# Mutations in a minibinder against Oceanospirillaceae glutathione peroxidase

The starting design is a 92-residue minibinder that lays its first strand alongside a strand of the target and rests its first helix on a neighbouring loop. The target is annotated as a glutathione peroxidase from Oceanospirillaceae, and the sequence may represent just one domain. All structures and binding effects described here, however reasonable they look, are computed rather than measured.

Target sequence: MSDKPELPNQLSVNPKSKFYAEEYFEHEIGIRLNGKERNDVEEYCISEGWVKISSPVAKDRFGRPMLVKLKGTVEAYYK

Starting design: GPNEKQEVEIVYRAPRERIPLFFVVPEKKADEAIVRILRAIQRNERKSAERIQRILLRILREFGADPNYHEIEIEVEEGGRRRVRRIRIRRQ

Co-folded model of the target and the binder:
């Protein structure tokens, strides 16, 4: 019997997001977008078909992060 | 397949508002295009909206962006006032 809860439709690693839920992060989570694994995902939504990834560039000169959303078929799984 | 495309939305957060940018590029080029767009926004945030638009359109063209599926809306703060600049690139 697995002690891993079923992964939700939408989940964020950001504690300030309403889609953050600490119980899911006791194990490593893998994300695939269009069948390809990504390791830079900060939030996903399976039903809407998108992932938000970490900005690949430094923050702007005022310390503000830019948000990037990629659309496609999303799979979430425990590694 | 090898011709798969990636839809991208970038949200640049100005001090008080979100500025969405939408574009579609070949999947193989998406990560590189995202870096180029983000860096261009950062390097040029003090320039006029028209200049920024021209830079972003040139970058999108370099990455094979679908000319029938661009929608660029940029709001910048100029002289303490907010201005919205819109580009809609239509199907030819």
């Amino acid at each position: 019997m697995s002690d891993k809860p079923e992964l939700p439709n939408q989940l964020s690693v950001n504690p300030k997001s309403k889609f953050y839920a600490e119980e899911y992060f006791e194990h490593e989570i893998g994300i695939r977008l269009n069948g390809k694994e990504r390791n830079d995902v900060e939030e996903y939504c399976i039903s809407e078909g998108w992932v938000k990834i970490s900005s690949p560039v430094a923050k702007d000169r005022f310390g503000r992060p830019m948000l990037v959303k990629l659309k496609g078929t999303v799979e979430a799984y425990y590694k | 397949g090898p011709n798969e495309k990636q839809e991208v939305e970038i949200v640049y957060r100005a001090p008080r508002e979100r500025i969405p940018l939408f574009f579609v590029v070949p999947e193989k080029k998406a990560d590189e295009a995202i870096v180029r767009i983000l860096r261009a926004i950062q390097r040029n945030e003090r320039k006029s909206a028209e200049r920024i638009q021209r830079i972003l359109l040139r970058i999108l063209r370099e990455f094979g962006a679908d000319p029938n599926y661009h929608e660029i809306e940029i709001e910048v703060e100029e002289g303490g006032r907010r201005r919205v600049r819109r580009i809609r690139i239509r199907r030819q």

Binder Glu7, Glu9 and Val11 form backbone hydrogen bonds with target Lys71, Lys69 and Leu67, respectively. On the binder helix, Ile34, Val35 and Leu38 cover a hydrophobic patch made of target Pro56, Val57, Met66 and Val68. Binder Glu27 and Asp31 form salt bridges with target Lys36 and Arg38, while binder Gln42 hydrogen bonds to the target backbone at Ala58 and Lys59.

## Round 1: p.Ala14Ser

The mutation p.Ala14Ser, in strand 1, is expected to enhance affinity over the start, and this design becomes the current lead. Alanine only grazes target Arg64, and the more polar serine has no lasting partner on the target. Binder Gln42 also loses its hydrogen bond to target Lys59, so the contacts do not explain the gain.

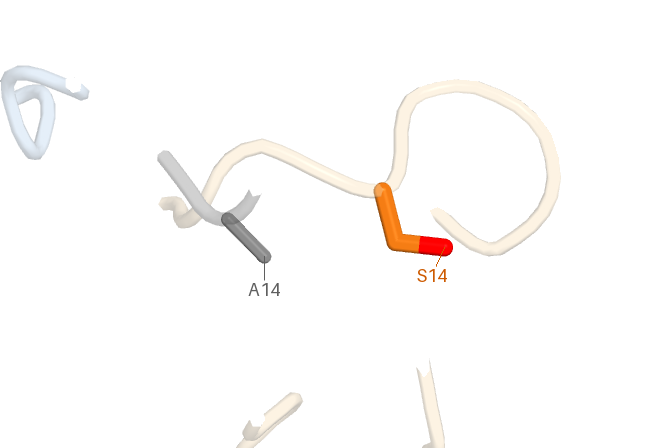
Close-up of p.Ala14Ser with the old binder laid onto the new pose, the old side chain gray and the new one orange; target residues, blue in close-ups, are too distant to appear. Dashes in these pictures mark polar contacts in a single prediction; the discussion ignores those that don't recur across predictions.

## Round 2: p.Glu45Asp

With p.Glu45Asp, in a binder loop, predicted affinity is about unchanged and the lead stays. Glutamate forms a salt bridge with target Arg61, which the shorter aspartate scarcely reaches. That bridge therefore seems to contribute little.

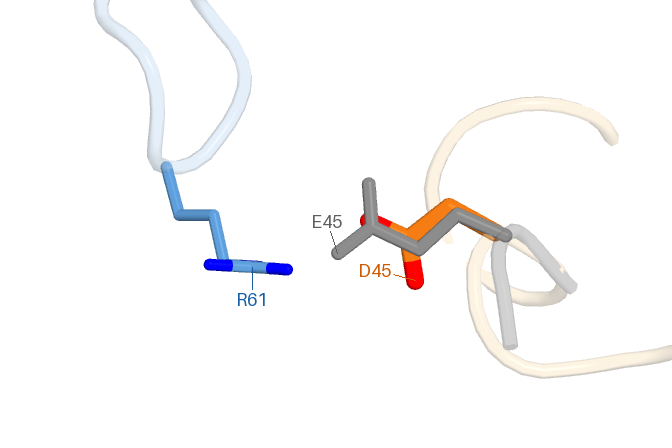
The p.Glu45Asp site with target Arg61.

## Round 3: p.Ile41Leu

The helix mutation p.Ile41Leu is superior by the score and is carried forward. Although Ile41 touches target Met66 in the starting design, it has no persistent target contact in the current lead, and neither does leucine. The only addition places binder Glu45 near the like-charged target Asp60, which hardly accounts for a benefit. Leucine's greater preference for helices is a possible reason.

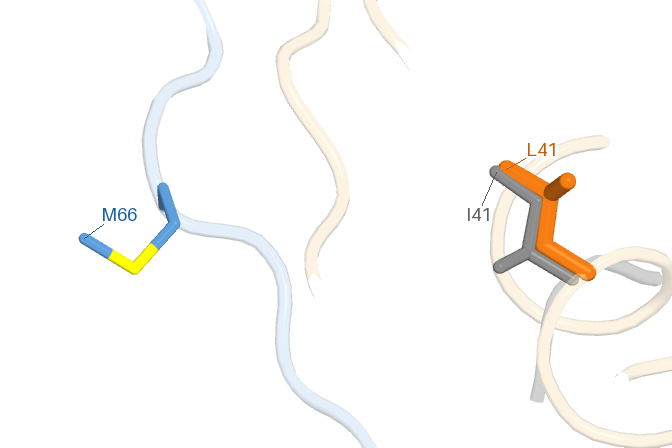
The p.Ile41Leu site with target Met66.

## Round 4: p.Val11Ile + p.Val35Glu + p.Arg43Glu

Together, p.Val11Ile + p.Val35Glu + p.Arg43Glu are expected to reduce affinity greatly and are discarded. Binder Ile11 keeps the backbone bond to target Leu67 but loses valine's packing against it. In the helix, Glu35 lies against target Val57 where valine met Pro56, and position 43 stays clear of the target.

Binder Leu38 also shifts from target Pro56 to Ala58, and binder Gln42 loses its bond to Ala58. A charge beside the hydrophobic patch may unsettle the helix, but no mutation is tested alone.

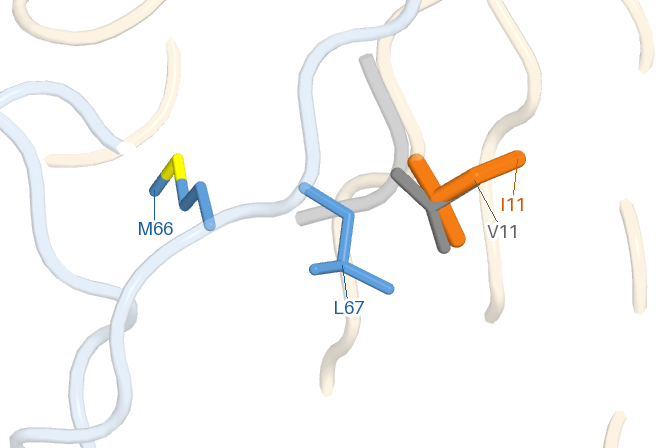
The p.Val11Ile site with target Met66 and Leu67.

## Round 5: p.Glu9Met + p.Val35Trp + p.Leu38Met

The variant p.Glu9Met + p.Val35Trp + p.Leu38Met is far inferior by the score, so the lead is retained. On the strand, Met9 preserves the backbone bond to target Lys69 and adds packing there. On the helix, Trp35 still meets target Pro56, and Met38 reaches beyond Pro56 and Val57 to Ser55, Met66 and Val68.

Broader contact is thus no guarantee of a better design. Binder Gln42 loses its bond to target Ala58, suggesting that the larger or longer side chains displace the helix, although their effects cannot be separated from the loss of Glu9.

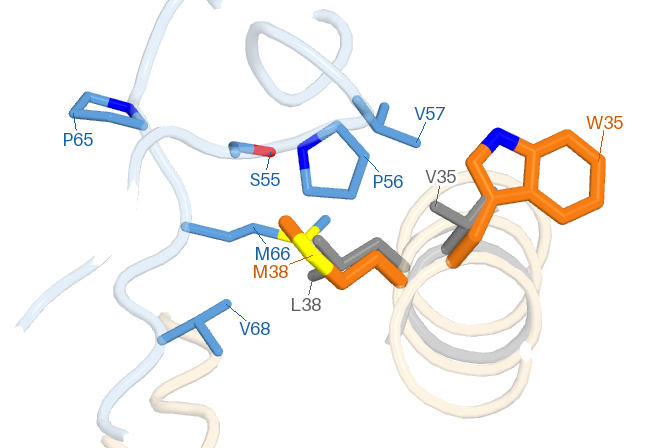
The p.Leu38Met and p.Val35Trp sites with target Ser55, Pro56, Val57, Pro65, Met66 and Val68.

## Round 6: p.Glu7Lys + p.Ile10Pro + p.Glu27Met

Combining p.Glu7Lys + p.Ile10Pro + p.Glu27Met is expected to reduce affinity sharply, and the set is dropped. In the lead, binder Glu7 pairs with target Lys71, Ile10 rests on target Val68, and Glu27 bridges to target Lys36. The variant cannot be placed reliably, so its contacts are unknown. Each change could hurt: proline lacks a backbone NH and fits strands poorly, while the others remove acids facing target lysines.

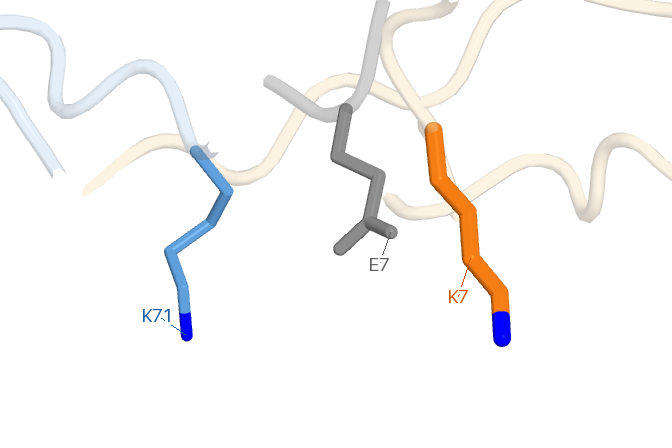
The p.Glu7Lys site with target Lys71.

## Round 7: p.Val11Asn + p.Ser14Ala

The strand mutations p.Val11Asn + p.Ser14Ala come out about level with the lead and are not kept. Binder Asn11 gives up valine's backbone bond and packing with target Leu67 and merely brushes Met66. Position 14 has no stable contact either way.

The helix loses packing on target Pro56 and its hydrogen bond to Ala58, while binder Leu38 and Gln42 now lean on Ala58. This may compensate, and it cautions against blaming earlier setbacks on that hydrogen bond alone.

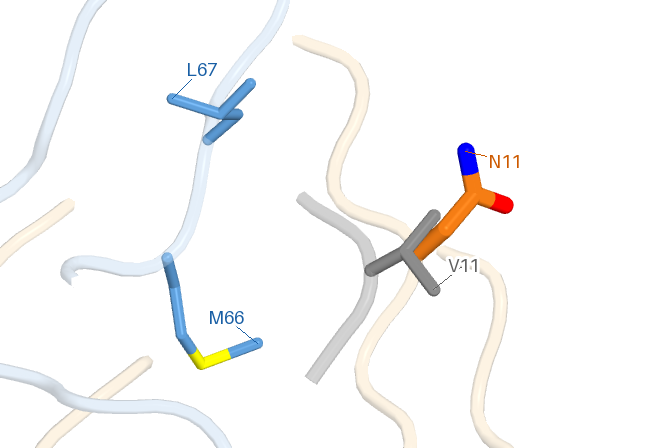
The p.Val11Asn site with target Met66 and Leu67.

## Round 8: p.Arg13Val + p.Val24Ile + p.Lys28Glu

By the score, p.Arg13Val + p.Val24Ile + p.Lys28Glu is superior, and all three join the lead. Binder position 13 only skims target Arg64 before and after, while positions 24 in strand 2 and 28 in the helix hold no regular target contact. The contacts leave the gain unexplained, though a less positive binder may suit this lysine- and arginine-rich site.

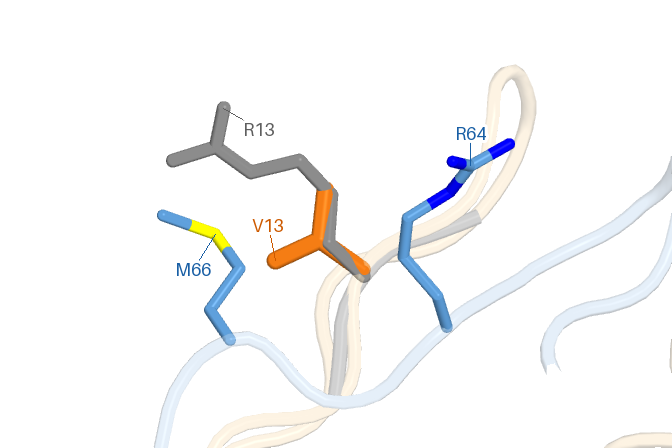
The p.Arg13Val site with target Arg64 and Met66.

## Round 9: p.Glu4Ala

The mutation p.Glu4Ala is expected to leave affinity much as it is, and is not adopted. Neither side chain engages the target from this loop near the binder's N terminus, which fits the neutral result.

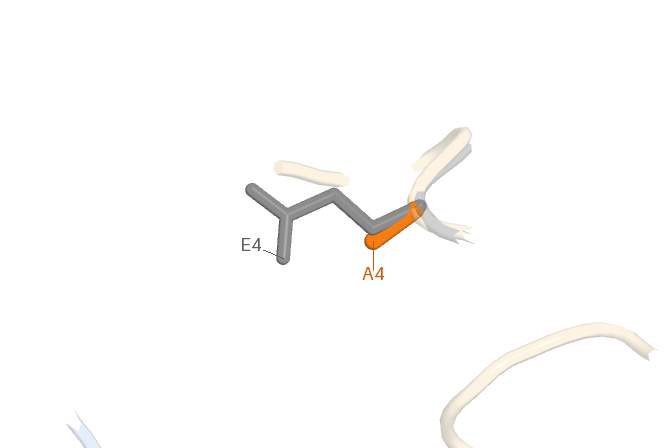
The p.Glu4Ala site, with no target residue near enough to draw.

## Round 10: p.Glu7Arg

Reversing a strand charge with p.Glu7Arg is expected to reduce affinity, so Glu7 stays. Arginine retains the backbone bond and packing with target Lys71 but sets a positive charge beside it. With the pairing intact, repulsion is the likely cost.

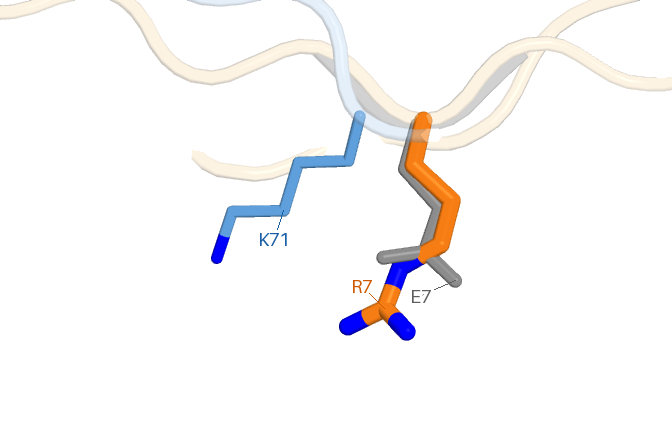
The p.Glu7Arg site with target Lys71.

## Round 11: p.Val8Trp + p.Leu38Tyr

The pair p.Val8Trp + p.Leu38Tyr is far inferior by the score and is set aside. In the lead, binder Val8 sits against target Leu70, and binder Leu38 against target Pro56 and Val57. No trustworthy arrangement emerges for the variant. Aromatic rings may be too bulky for the strand site, the helix site or both.

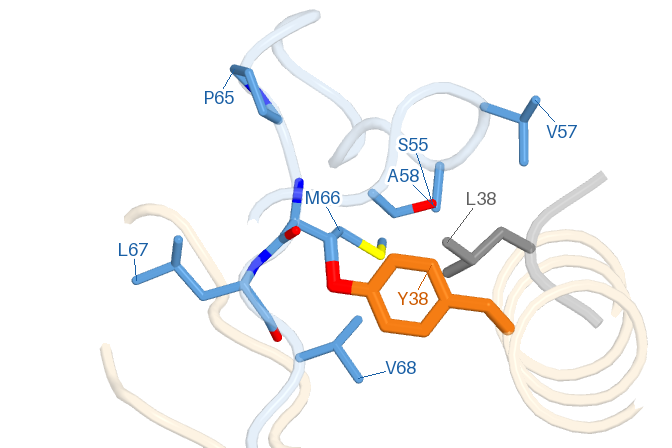
The p.Leu38Tyr site with target Ser55, Val57, Ala58 and Pro65 through Val68.

## Round 12: p.Asp31Phe

On its own, the helix mutation p.Asp31Phe is expected to reduce affinity greatly, and the lead is unchanged. Aspartate's salt bridge to target Arg38 gives way to phenylalanine packing against target Pro56, and binder Val11 loses its packing with target Leu67. The added hydrophobic contact apparently cannot replace the charge pair.

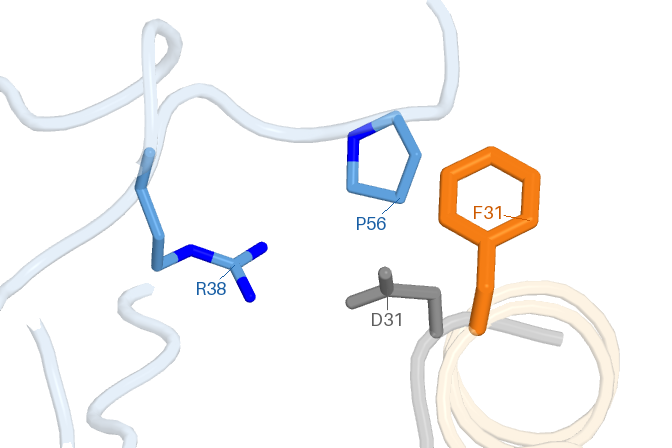
The p.Asp31Phe site with target Arg38 and Pro56.

## Round 13: p.Ile34Phe + p.Gln42Leu

With p.Ile34Phe + p.Gln42Leu in the helix, the design is far inferior by the score and goes no further. In the lead, binder Ile34 fits against target Pro56 and Val68, while Gln42 bonds to the target's Ala58 backbone and touches Asp60. The variant's placement is too uncertain to assign contacts. Phenylalanine may crowd the patch, and leucine's side chain cannot hydrogen bond, so either could be responsible.

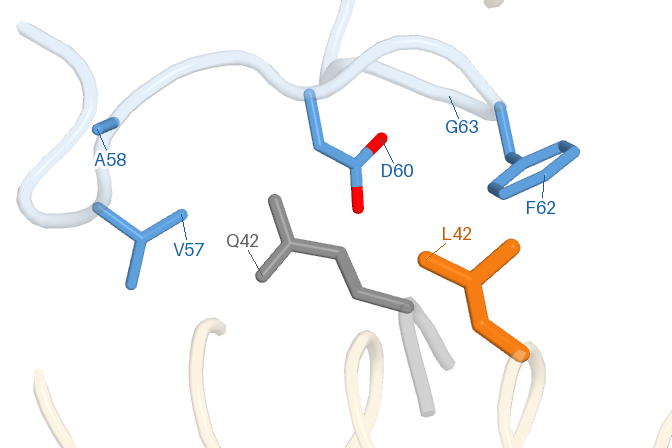
The p.Gln42Leu site, laid onto the earlier design's pose, with target Val57, Ala58, Asp60, Phe62 and Gly63.

## Round 14: p.Glu9Asp

Shortening a strand residue with p.Glu9Asp makes little difference by the score, and Glu9 remains. Aspartate keeps the backbone bond to target Lys69 and also rests against that residue. Preserving the pairing and charge seems sufficient.

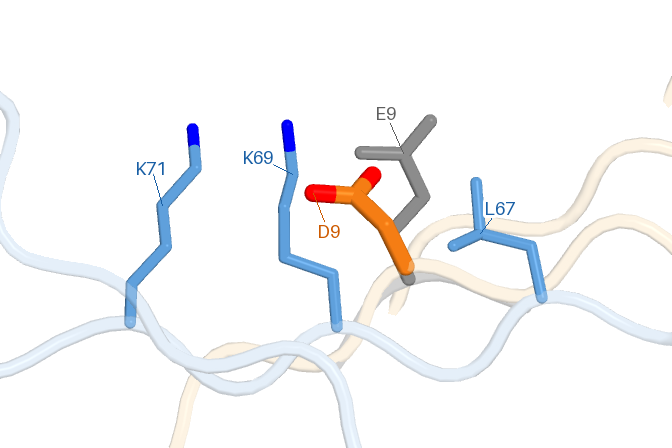
The p.Glu9Asp site with target Leu67, Lys69 and Lys71.

## Round 15: p.Glu17Lys + p.Phe22Arg

In strand 2, p.Glu17Lys + p.Phe22Arg are expected to enhance affinity, and both enter the lead. Neither position contacts the target consistently, before or after. Binder Glu45 is no longer close to target Asp60, which may ease repulsion, but the cause is unclear. Since this pair adds positive charge, a more negative binder is not always favored.

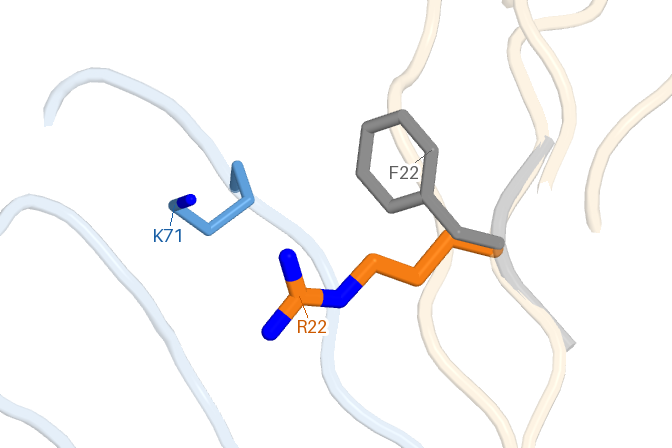
The p.Phe22Arg site with target Lys71.

## Round 16: p.Glu9Ile + p.Val11Leu

The strand variant p.Glu9Ile + p.Val11Leu is roughly equal by the score and does not replace the lead. Binder Ile9 keeps the backbone bond to target Lys69, but trades glutamate's salt bridge there and its packing on Leu67 for contact with Lys71. Like valine, binder Leu11 bonds and packs with target Met66 and Leu67. Both positions appear fairly tolerant.

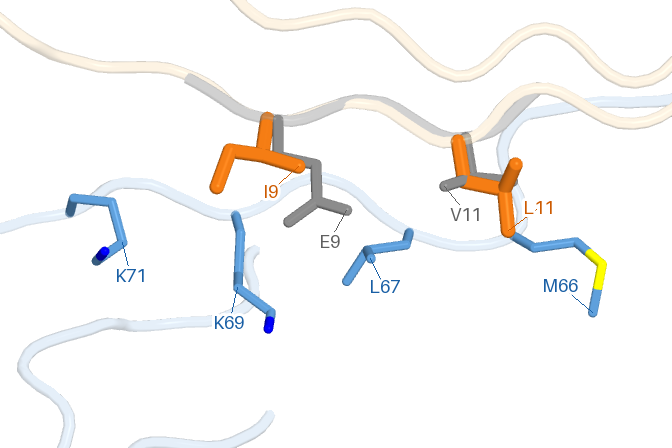
The p.Val11Leu and p.Glu9Ile sites with target Met66, Leu67, Lys69 and Lys71.

## The resulting design

The best design is that of round 15, far superior to the start by the score and with a confidently predicted interface. It carries p.Arg13Val + p.Ala14Ser + p.Glu17Lys + p.Phe22Arg + p.Val24Ile + p.Lys28Glu + p.Ile41Leu.

Final design: GPNEKQEVEIVYVSPRKRIPLRFIVPEEKADEAIVRILRALQRNERKSAERIQRILLRILREFGADPNYHEIEIEVEEGGRRRVRRIRIRRQ

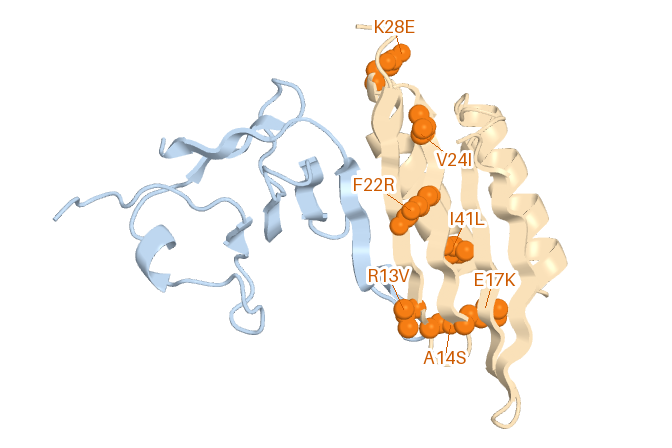
The whole final complex, with the target pale blue, the binder pale orange and side chains that differ from the start as orange spheres.

## What this target wants from a binder

The predictions favor a binder strand whose positions 7, 9, 11 and 13 pair with the target backbone from Lys71 to Arg64. Aliphatic residues at binder positions 8 and 10 cover target Leu70 and Val68, while 9 and 11 accept some variety. On the helix, they favor modest aliphatic side chains at 34, 35 and 38 around target Pro56, and a hydrogen-bonding residue at 42 for target Ala58, although this evidence comes from combined mutations. Acids at binder positions 7, 27 and 31 complement target Lys71, Lys36 and Arg38, with single mutations supporting 7 and 31.

The changes to avoid are a positive charge at 7, a hydrophobic replacement for Asp31 and, less certainly, proline in the pairing strand, an acid at 35 or aromatic bulk at 8, 34, 35 and 38. The predicted gains come from keeping this core and varying positions that have little direct contact when mutated.